# Nanobody mutations at a helical site on phosphinothricin acetyltransferase

A leucine on a surface helix lay at the centre of this site on phosphinothricin acetyltransferase from Aeromonadales, the target of a 116-residue nanobody. All structures and binding outcomes described here were computed, and none was measured in an assay.

Target sequence: MIRKATLDDVASINKIYNHEVINTTVTFDTQPRDESAGIKWFLAHNDSNHPIFVAVIEDLVVGYCSLSPYRFLDAYAQTVEISLYVHKDFRKQGIGRELCRYVLDYAKNRDDIHNIIAVITTDNDKSINLFKSFDFEDGGTIPQTGKKFGKLLSITNLYKII

Starting nanobody: EVQLVESGGGQVETGGSLRLSCQASGSFDSIKVNAWFRQRPGKEREFVATIRKENGKTTYGSSVKGRFTISRDNAKSTVYLQMNSLKPEDTAVYYCYALIKEDFSWGQGTQVTVSS

Here is the predicted structure of the unmutated complex.
């Protein structure tokens, strides 16, 4: 089941996100979110153009997808950044695809979202292929923009104009 | 910077009511979201209620919805939590929270004890 997140979901969202922070390069964040950071992150979203959706199986949050501000100048207000995370034990069950489809459909039905941007670690082929399957276009690779685990990392930008 | 001071905690019997207050010092108008959280004995801190300044929208944790009400009083720079139909499982330290742009503040907490 997919539904909008509430503050009760923040601990579960943090657990999913923090696993990736600690163990992977899919986020360039190097510090796990504590409780206060998770609450702040959640409350920076809204029920309109910056939603958070969760996927739930038997009362367990198994993934989430969010739309966040791309940048903070007013001229960017119609541009959002999409983020998608699936709990490590629930991958390869179509959850990520279903979340992405649900959020893209949500955005398409709004009049205040025009461009959706995915910023993805360049070697994350699964994520890149998923977004391309939803007709995201290649917005370019910027090399060596981050550093994590002692390695220089690149980003690939994908975008979808709706 | 905003500092938050909770008050109104105490002991109450099951089925009773209590109103918590959270007074803000500093710029109350800069607060984007006010919230209440609680920490029950032996549990992690959990969400109780939020109120957004921009549109007055409120949200509630599932265990308190229909029994608790959050509100703002701008003239008094105060946020309230009205707690009705109290249960022993509502026993907790209650914390006020404020989101200010890219920063936040927590209050020090006030104890609520609901006796059988």
């Amino acid at each position: 089941m997919i539904r909008k997140a509430t503050l009760d979901d923040v601990a579960s969202i943090n657990k999913i996100y923090n696993h990736e922070v600690i163990n992977t390069t899919v986020t360039f964040d190097t510090q796990p979110r504590d409780e206060s950071a998770g609450i702040k992150w959640f409350l920076a979203h809204n029920d309109s153009n910056h939603p958070i959706f969760v996927a739930v199986i038997e009362d367990l949050v198994v993934g989430y997808c969010s739309l966040s501000p791309y940048r903070f100048l007013d001229a960017y207000a119609q541009t959002v950044e999409i983020s998608l995370y699936v709990h490590k034990d629930f991958r390869k069950q179509g959850i990520g695809r279903e979340l992405c489809r649900y959020v893209l459909d949500y955005a398409k039905n709004r009049d205040d979202i025009h461009n959706i941007i995915a910023v993805i670690t360049t070697d994350n082929d699964k994520s890149i292929n998923l977004f391309k399957s939803f007709d995201f276009e290649d917005g370019g690779t910027i090399p060596q923009t981050g550093k994590k685990f002692g390695k220089l990392l690149s980003i690939t930008n994908l975008y979808k104009i709706i | 910077e905003v500092q938050l001071v909770e008050s109104g905690g105490g002991q109450v019997e099951t089925g009773g009511s209590l109103r918590l207050s959270c007074q803000a010092s500093g710029s109350f108008d800069s607060i984007k979201v006010n919230a209440w959280f609680r920490q029950r004995p032996g549990k992690e801190r959990e969400f109780v209620a939020t109120i957004r300044k921009e549109n007055g929208k409120t949200t509630y944790g599932s265990s308190v919805k229909g029994r608790f009400t959050i509100s703002r009083d701008n003239a008094k720079s105060t946020v309230y939590l009205q707690m009705n139909s109290l249960k022993p499982e509502d026993t907790a330290v209650y914390y006020c929270y404020a989101l200010i742009k890219e920063d936040f503040s927590w209050g020090q907490g006030t104890q609520v004890t609901v006796s059988s």

Residues were numbered sequentially along each chain, not by an antibody scheme. The central target leucine, Leu43, met binder Val33, Tyr97 and Leu99, while target Ile39 lay against binder Phe37, Tyr97 and Trp106. Binder Arg45 and Lys57 formed salt bridges with target Glu35 and Asp47, respectively. Each trial mutated the current lead, the best design up to that point.

## 1. T50S

The first mutation, T50S in CDR2, gave a far looser predicted binder than the starting design. Binder Thr50 had only grazed target Leu7 and Leu43, yet the serine variant could not be placed reliably on the target. Serine keeps the hydroxyl but lacks a methyl group, which may have supported local packing; such light contacts did not explain so large a loss.

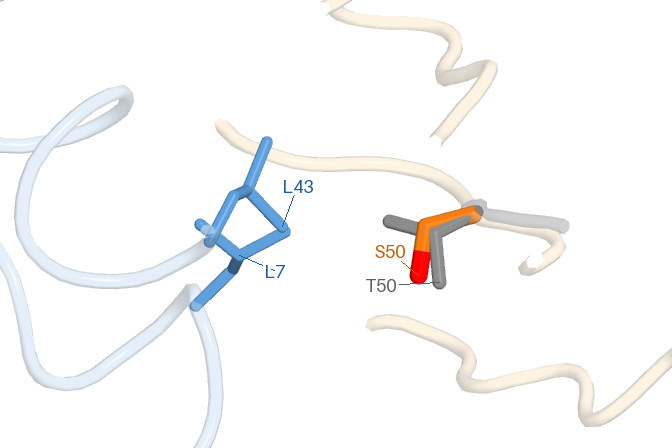
T50S, with the old side chain in gray, the new one in orange, and target Leu7 and Leu43 in blue. Dashes in these pictures mark polar contacts in a single prediction; a bond that most other predictions lack is treated as absent in the text.

## 2. R52T

Under R52T in CDR2, the modelled interface became much weaker. Binder Arg52 had hydrogen-bonded to the backbone of target Leu43 and His45, at the end of the helix, and no dependable binding mode emerged with threonine. Helix ends often expose carbonyl oxygens, which threonine was probably too short to reach.

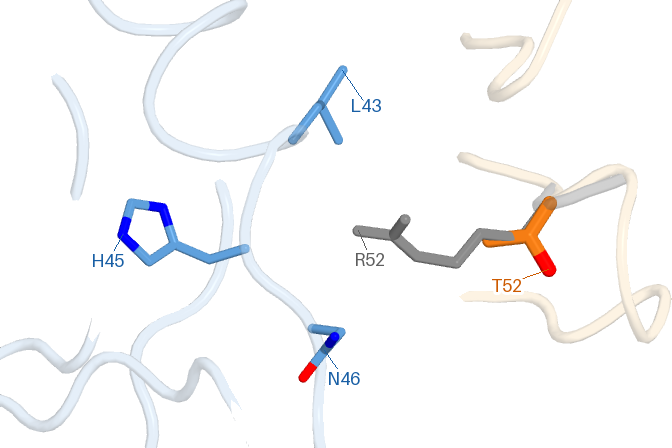
R52T laid onto the earlier design's pose, with target Leu43, His45 and Asn46.

## 3. F104D

The CDR3 variant F104D was predicted to bind more strongly and became the current lead. Binder Phe104 had rested against target Ser36 and Lys40, whereas aspartate formed a salt bridge with Lys40, plausibly a better match for its charge.

The nanobody also shifted. Binder Phe47, Thr50 and Thr59 gained contacts with target Ile39, Leu43 and Leu7, respectively, while binder Arg45 lost target Glu35 and binder Tyr97 lost Ile39. The gain may therefore have reflected repacking as well.

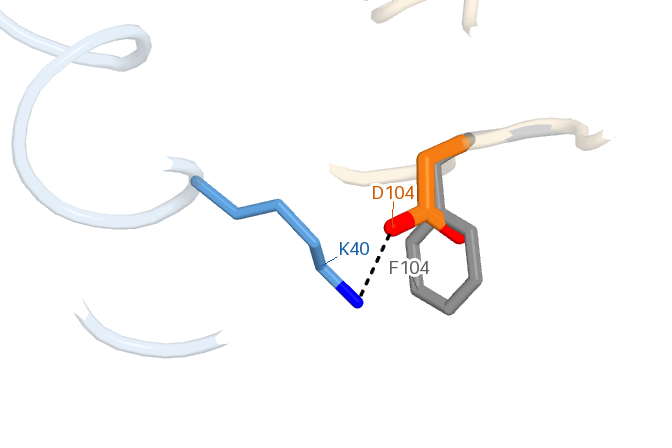
F104D beside target Lys40, with the old binder laid onto the new pose.

## 4. V33L and E102M

With V33L in CDR1 and E102M in CDR3, the modelled binder appeared to bind far less tightly. Binder position 33 still met target Leu43, position 102 still met target Phe72, and binder Phe47 gained a contact with Leu43. These contacts did not account for the loss, and this trial could not separate the mutations.

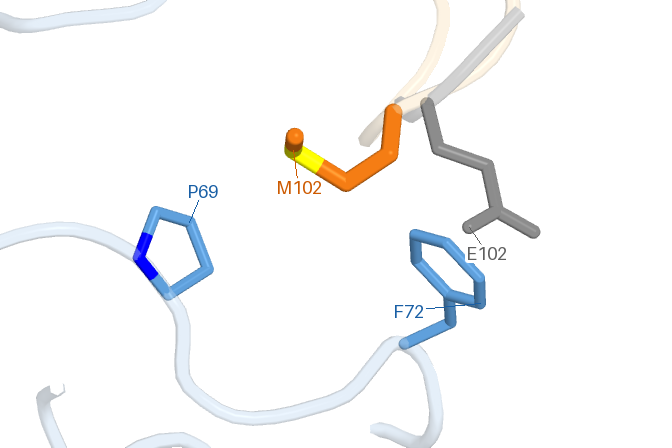
E102M with target Pro69 and Phe72.

## 5. R52N

With R52N, the binder was expected to bind much less tightly. Arginine's hydrogen bonds to the backbone of target Leu43 and His45 disappeared, and asparagine found no lasting contact. Its amide can donate hydrogen bonds, so polarity apparently did not suffice without arginine's reach or charge.

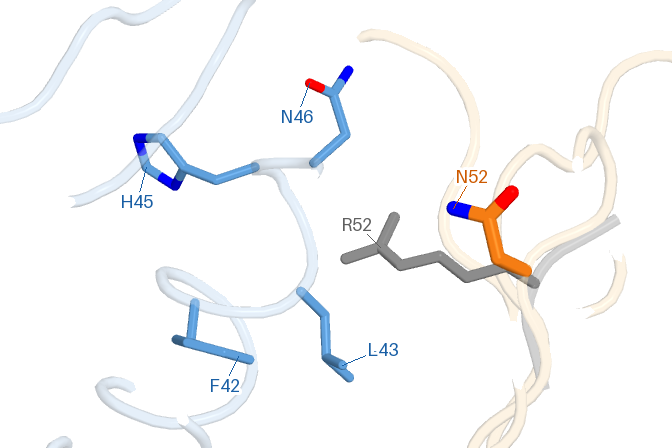
R52N with target Phe42, Leu43, His45 and Asn46.

## 6. T59M

For T59M in CDR2, predicted binding improved, and the mutation joined F104D in the current lead. Binder Thr59 had contacted target Leu7; methionine kept that contact and also reached target Phe42. Its longer, flexible, nonpolar side chain probably covered this hydrophobic patch more fully.

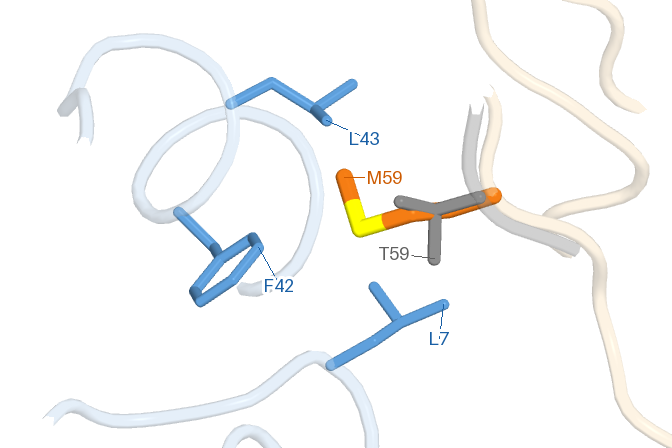
T59M with target Leu7, Phe42 and Leu43.

## 7. R52K and L99D

R52K, evaluated with L99D in CDR3, gave a far looser predicted binder than the current lead. Binder Lys52 kept the backbone hydrogen bond to target His45 but lost the one to Leu43, along with arginine's packing against target Asn46. Binder Leu99 had rested on target Ala44, whereas aspartate only brushed Leu43 and Ala44. Reduced hydrogen bonding, a charge beside nonpolar residues, or both could have been responsible.

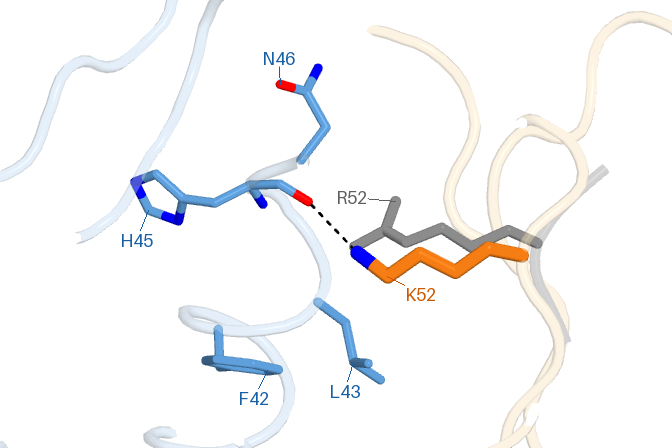
R52K with target Phe42, Leu43, His45 and Asn46.

## 8. T50I

Under T50I, the computed interface became much weaker. In the current lead, binder Thr50 sat against target Leu43, but the isoleucine variant had no reliable placement. Since smaller serine and larger isoleucine both fared badly, the position seemed to favor threonine's particular size and shape, perhaps together with its hydroxyl.

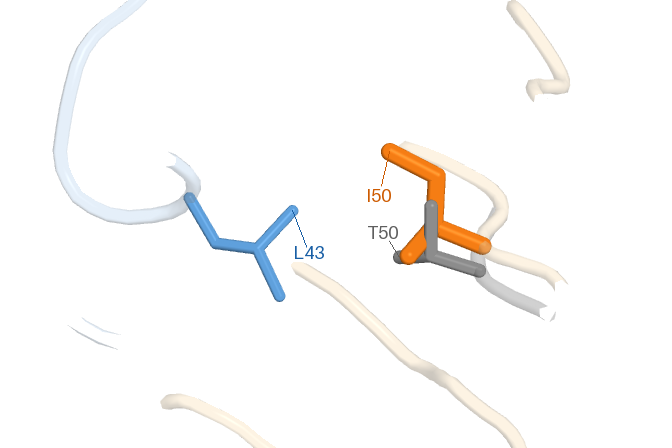
T50I with target Leu43.

## 9. L99G

The L99G variant was predicted to associate less readily than the current lead. Binder Leu99 had covered target Ala44, and glycine made no persistent contact. Removing the side chain probably sacrificed nonpolar packing and may also have made CDR3 more flexible.

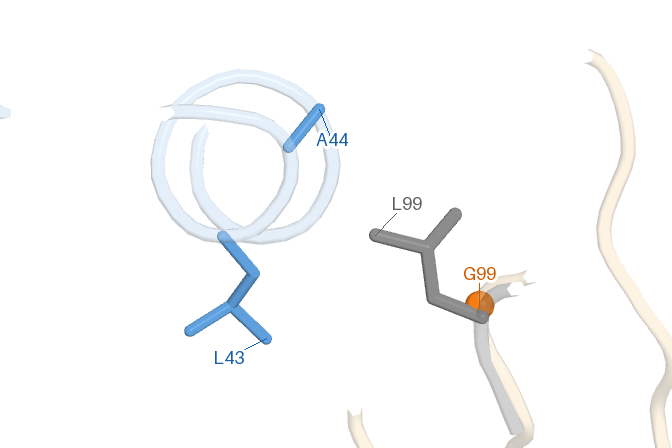
L99G with target Leu43 and Ala44.

## 10. R52S and Y97V

With R52S and the CDR3 mutation Y97V, the modelled binder appeared to hold the target far less tightly. Binder Arg52 had bonded to the backbone of target Leu43 and His45 and leaned on Asn46, while binder Tyr97 had lain against target Lys40. With both shortened, no trustworthy complex emerged. This matched earlier losses at position 52, but valine's share remained unknown.

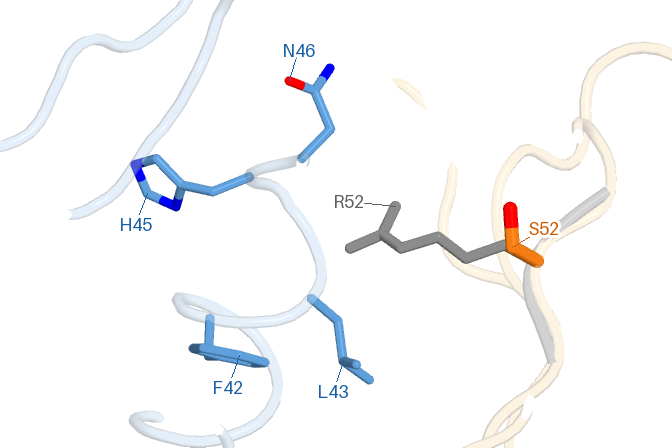
R52S laid onto the earlier design's pose, with target Phe42, Leu43, His45 and Asn46.

## 11. K101S

With K101S in CDR3, the binder was expected to bind about as tightly, and the current lead was retained. Binder Lys101 had packed against target Phe72, hydrogen-bonded to its backbone and formed a salt bridge with target Asp74. Serine merely skimmed Phe72. The lost interactions apparently added little, perhaps because desolvating and ordering a lysine offset their benefit.

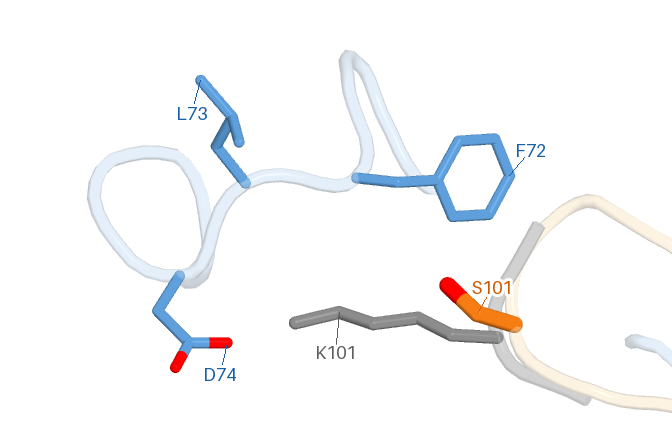
K101S with target Phe72, Leu73 and Asp74.

## 12. Y97W and I100T

For Y97W with I100T, both in CDR3, predicted binding improved, and both were carried forward. Binder Trp97 kept tyrosine's contact with target Lys40 and added target Leu43, while position 100 had no stable target contact before or after. The larger indole ring offered a plausible explanation, although neither mutation was tested alone and Thr100 could have acted through the loop.

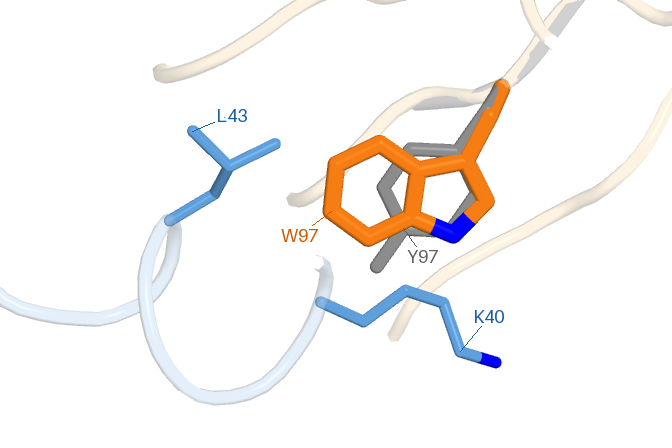
Y97W with target Lys40 and Leu43.

## 13. E102M

E102M, evaluated alone, gave about as tight a predicted binder as the current lead and was not kept. Glutamate and methionine both lay against target Phe72, suggesting that this contact did not need a charge. The result pointed toward V33L as the liability in trial 4, although the lead had changed since then.

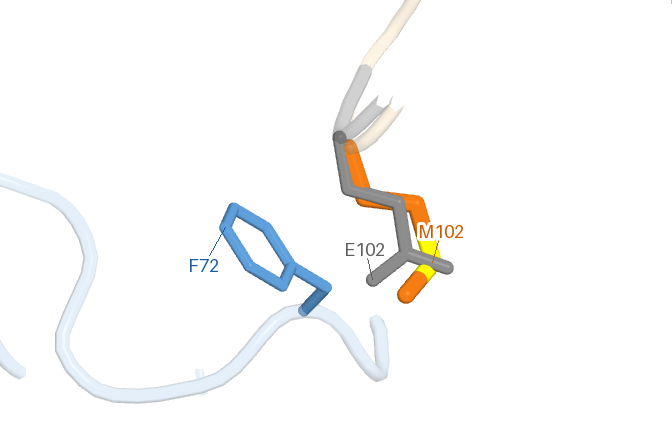
E102M with target Phe72.

## 14. T50V and R52I

Under T50V and R52I, the modelled interface became far weaker. Binder Val50 preserved threonine's packing against target Leu43, but binder Ile52 lost the backbone hydrogen bonds to target Leu43 and His45 and made no lasting contact. That loss fitted the other Arg52 replacements, though removing the hydroxyl at position 50 may also have mattered.

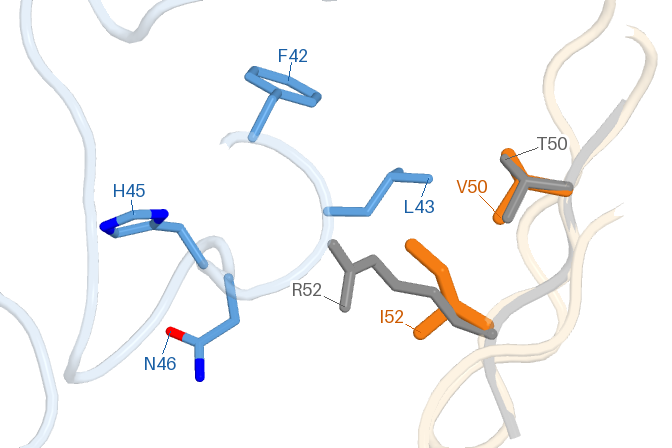
R52I and T50V with target Phe42, Leu43, His45 and Asn46.

## 15. E102I and D104Y

The variant carrying E102I and D104Y was predicted to associate much less readily than the current lead. Binder position 102 stayed against target Phe72, while Tyr104 gave up aspartate's salt bridge and scarcely reached target Lys40. Together with trial 3, this suggested that a carboxylate suited position 104 better than an aromatic ring, but a cost from E102I could not be excluded.

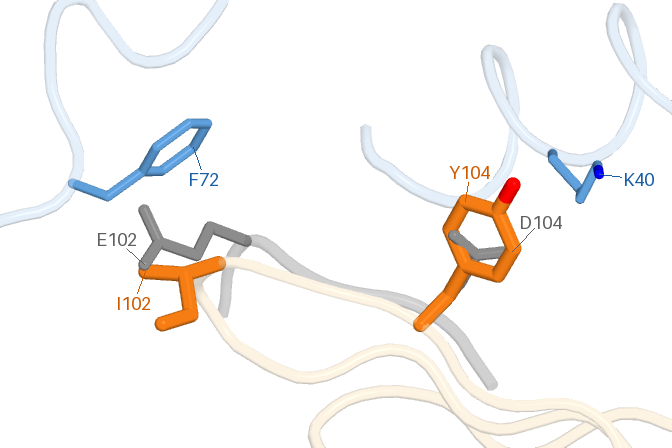
E102I and D104Y with target Lys40 and Phe72.

## 16. A35H

With A35H in CDR1, the binder was expected to bind far less tightly. Binder Ala35 had made only glancing contact with target Leu43, and the histidine variant could not be positioned with confidence. An imidazole ring was probably too bulky so close to the centre of the interface.

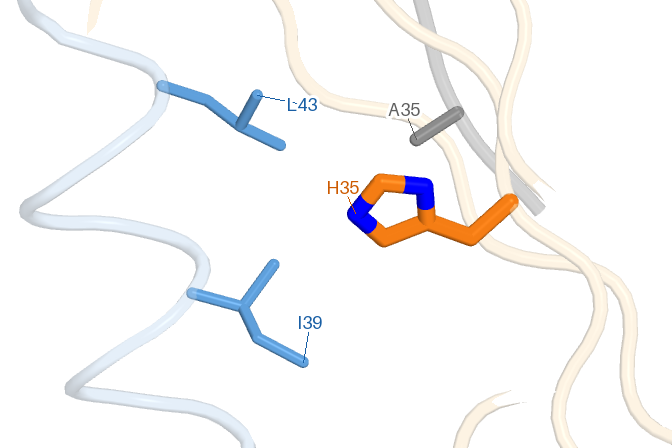
A35H with target Ile39 and Leu43.

## Final design and target preferences

The best design came from trial 12 and carried T59M, Y97W, I100T and F104D. It was predicted to bind far better than the starting nanobody, with a confidently modelled interface.

Final nanobody: EVQLVESGGGQVETGGSLRLSCQASGSFDSIKVNAWFRQRPGKEREFVATIRKENGKTMYGSSVKGRFTISRDNAKSTVYLQMNSLKPEDTAVYYCWALTKEDDSWGQGTQVTVSS

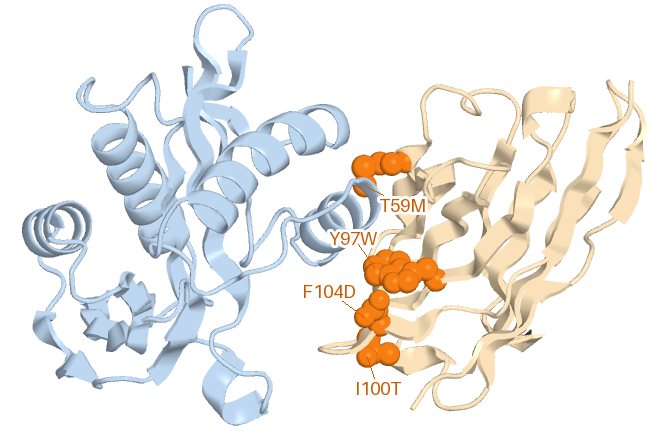
The final complex, with the target in pale blue, the binder in pale orange and the side chains that differ from the start as orange spheres.

The predictions favored a closely fitted, largely nonpolar surface over the target helix. Binder Val33, Thr50 and Trp97 surrounded target Leu43, binder Leu99 covered target Ala44, and framework Phe37 and Phe47 met target Ile39. A longer hydrophobic residue, methionine at binder position 59, extended this surface across target Leu7 and Phe42.

Among polar contacts, they favored arginine at binder position 52, reaching the backbone of target Leu43 and His45, and aspartate at position 104, pairing with target Lys40. Binder positions 101 and 102, facing the target's Phe72 region, were more permissive and accepted serine and methionine, respectively.

The predictions argued against replacing binder Arg52 or Thr50, stripping the side chain from position 99, or returning an aromatic ring to position 104. They also disfavored added bulk at position 35 and probably at position 33, where small side chains appeared to suit the space beside target Leu43.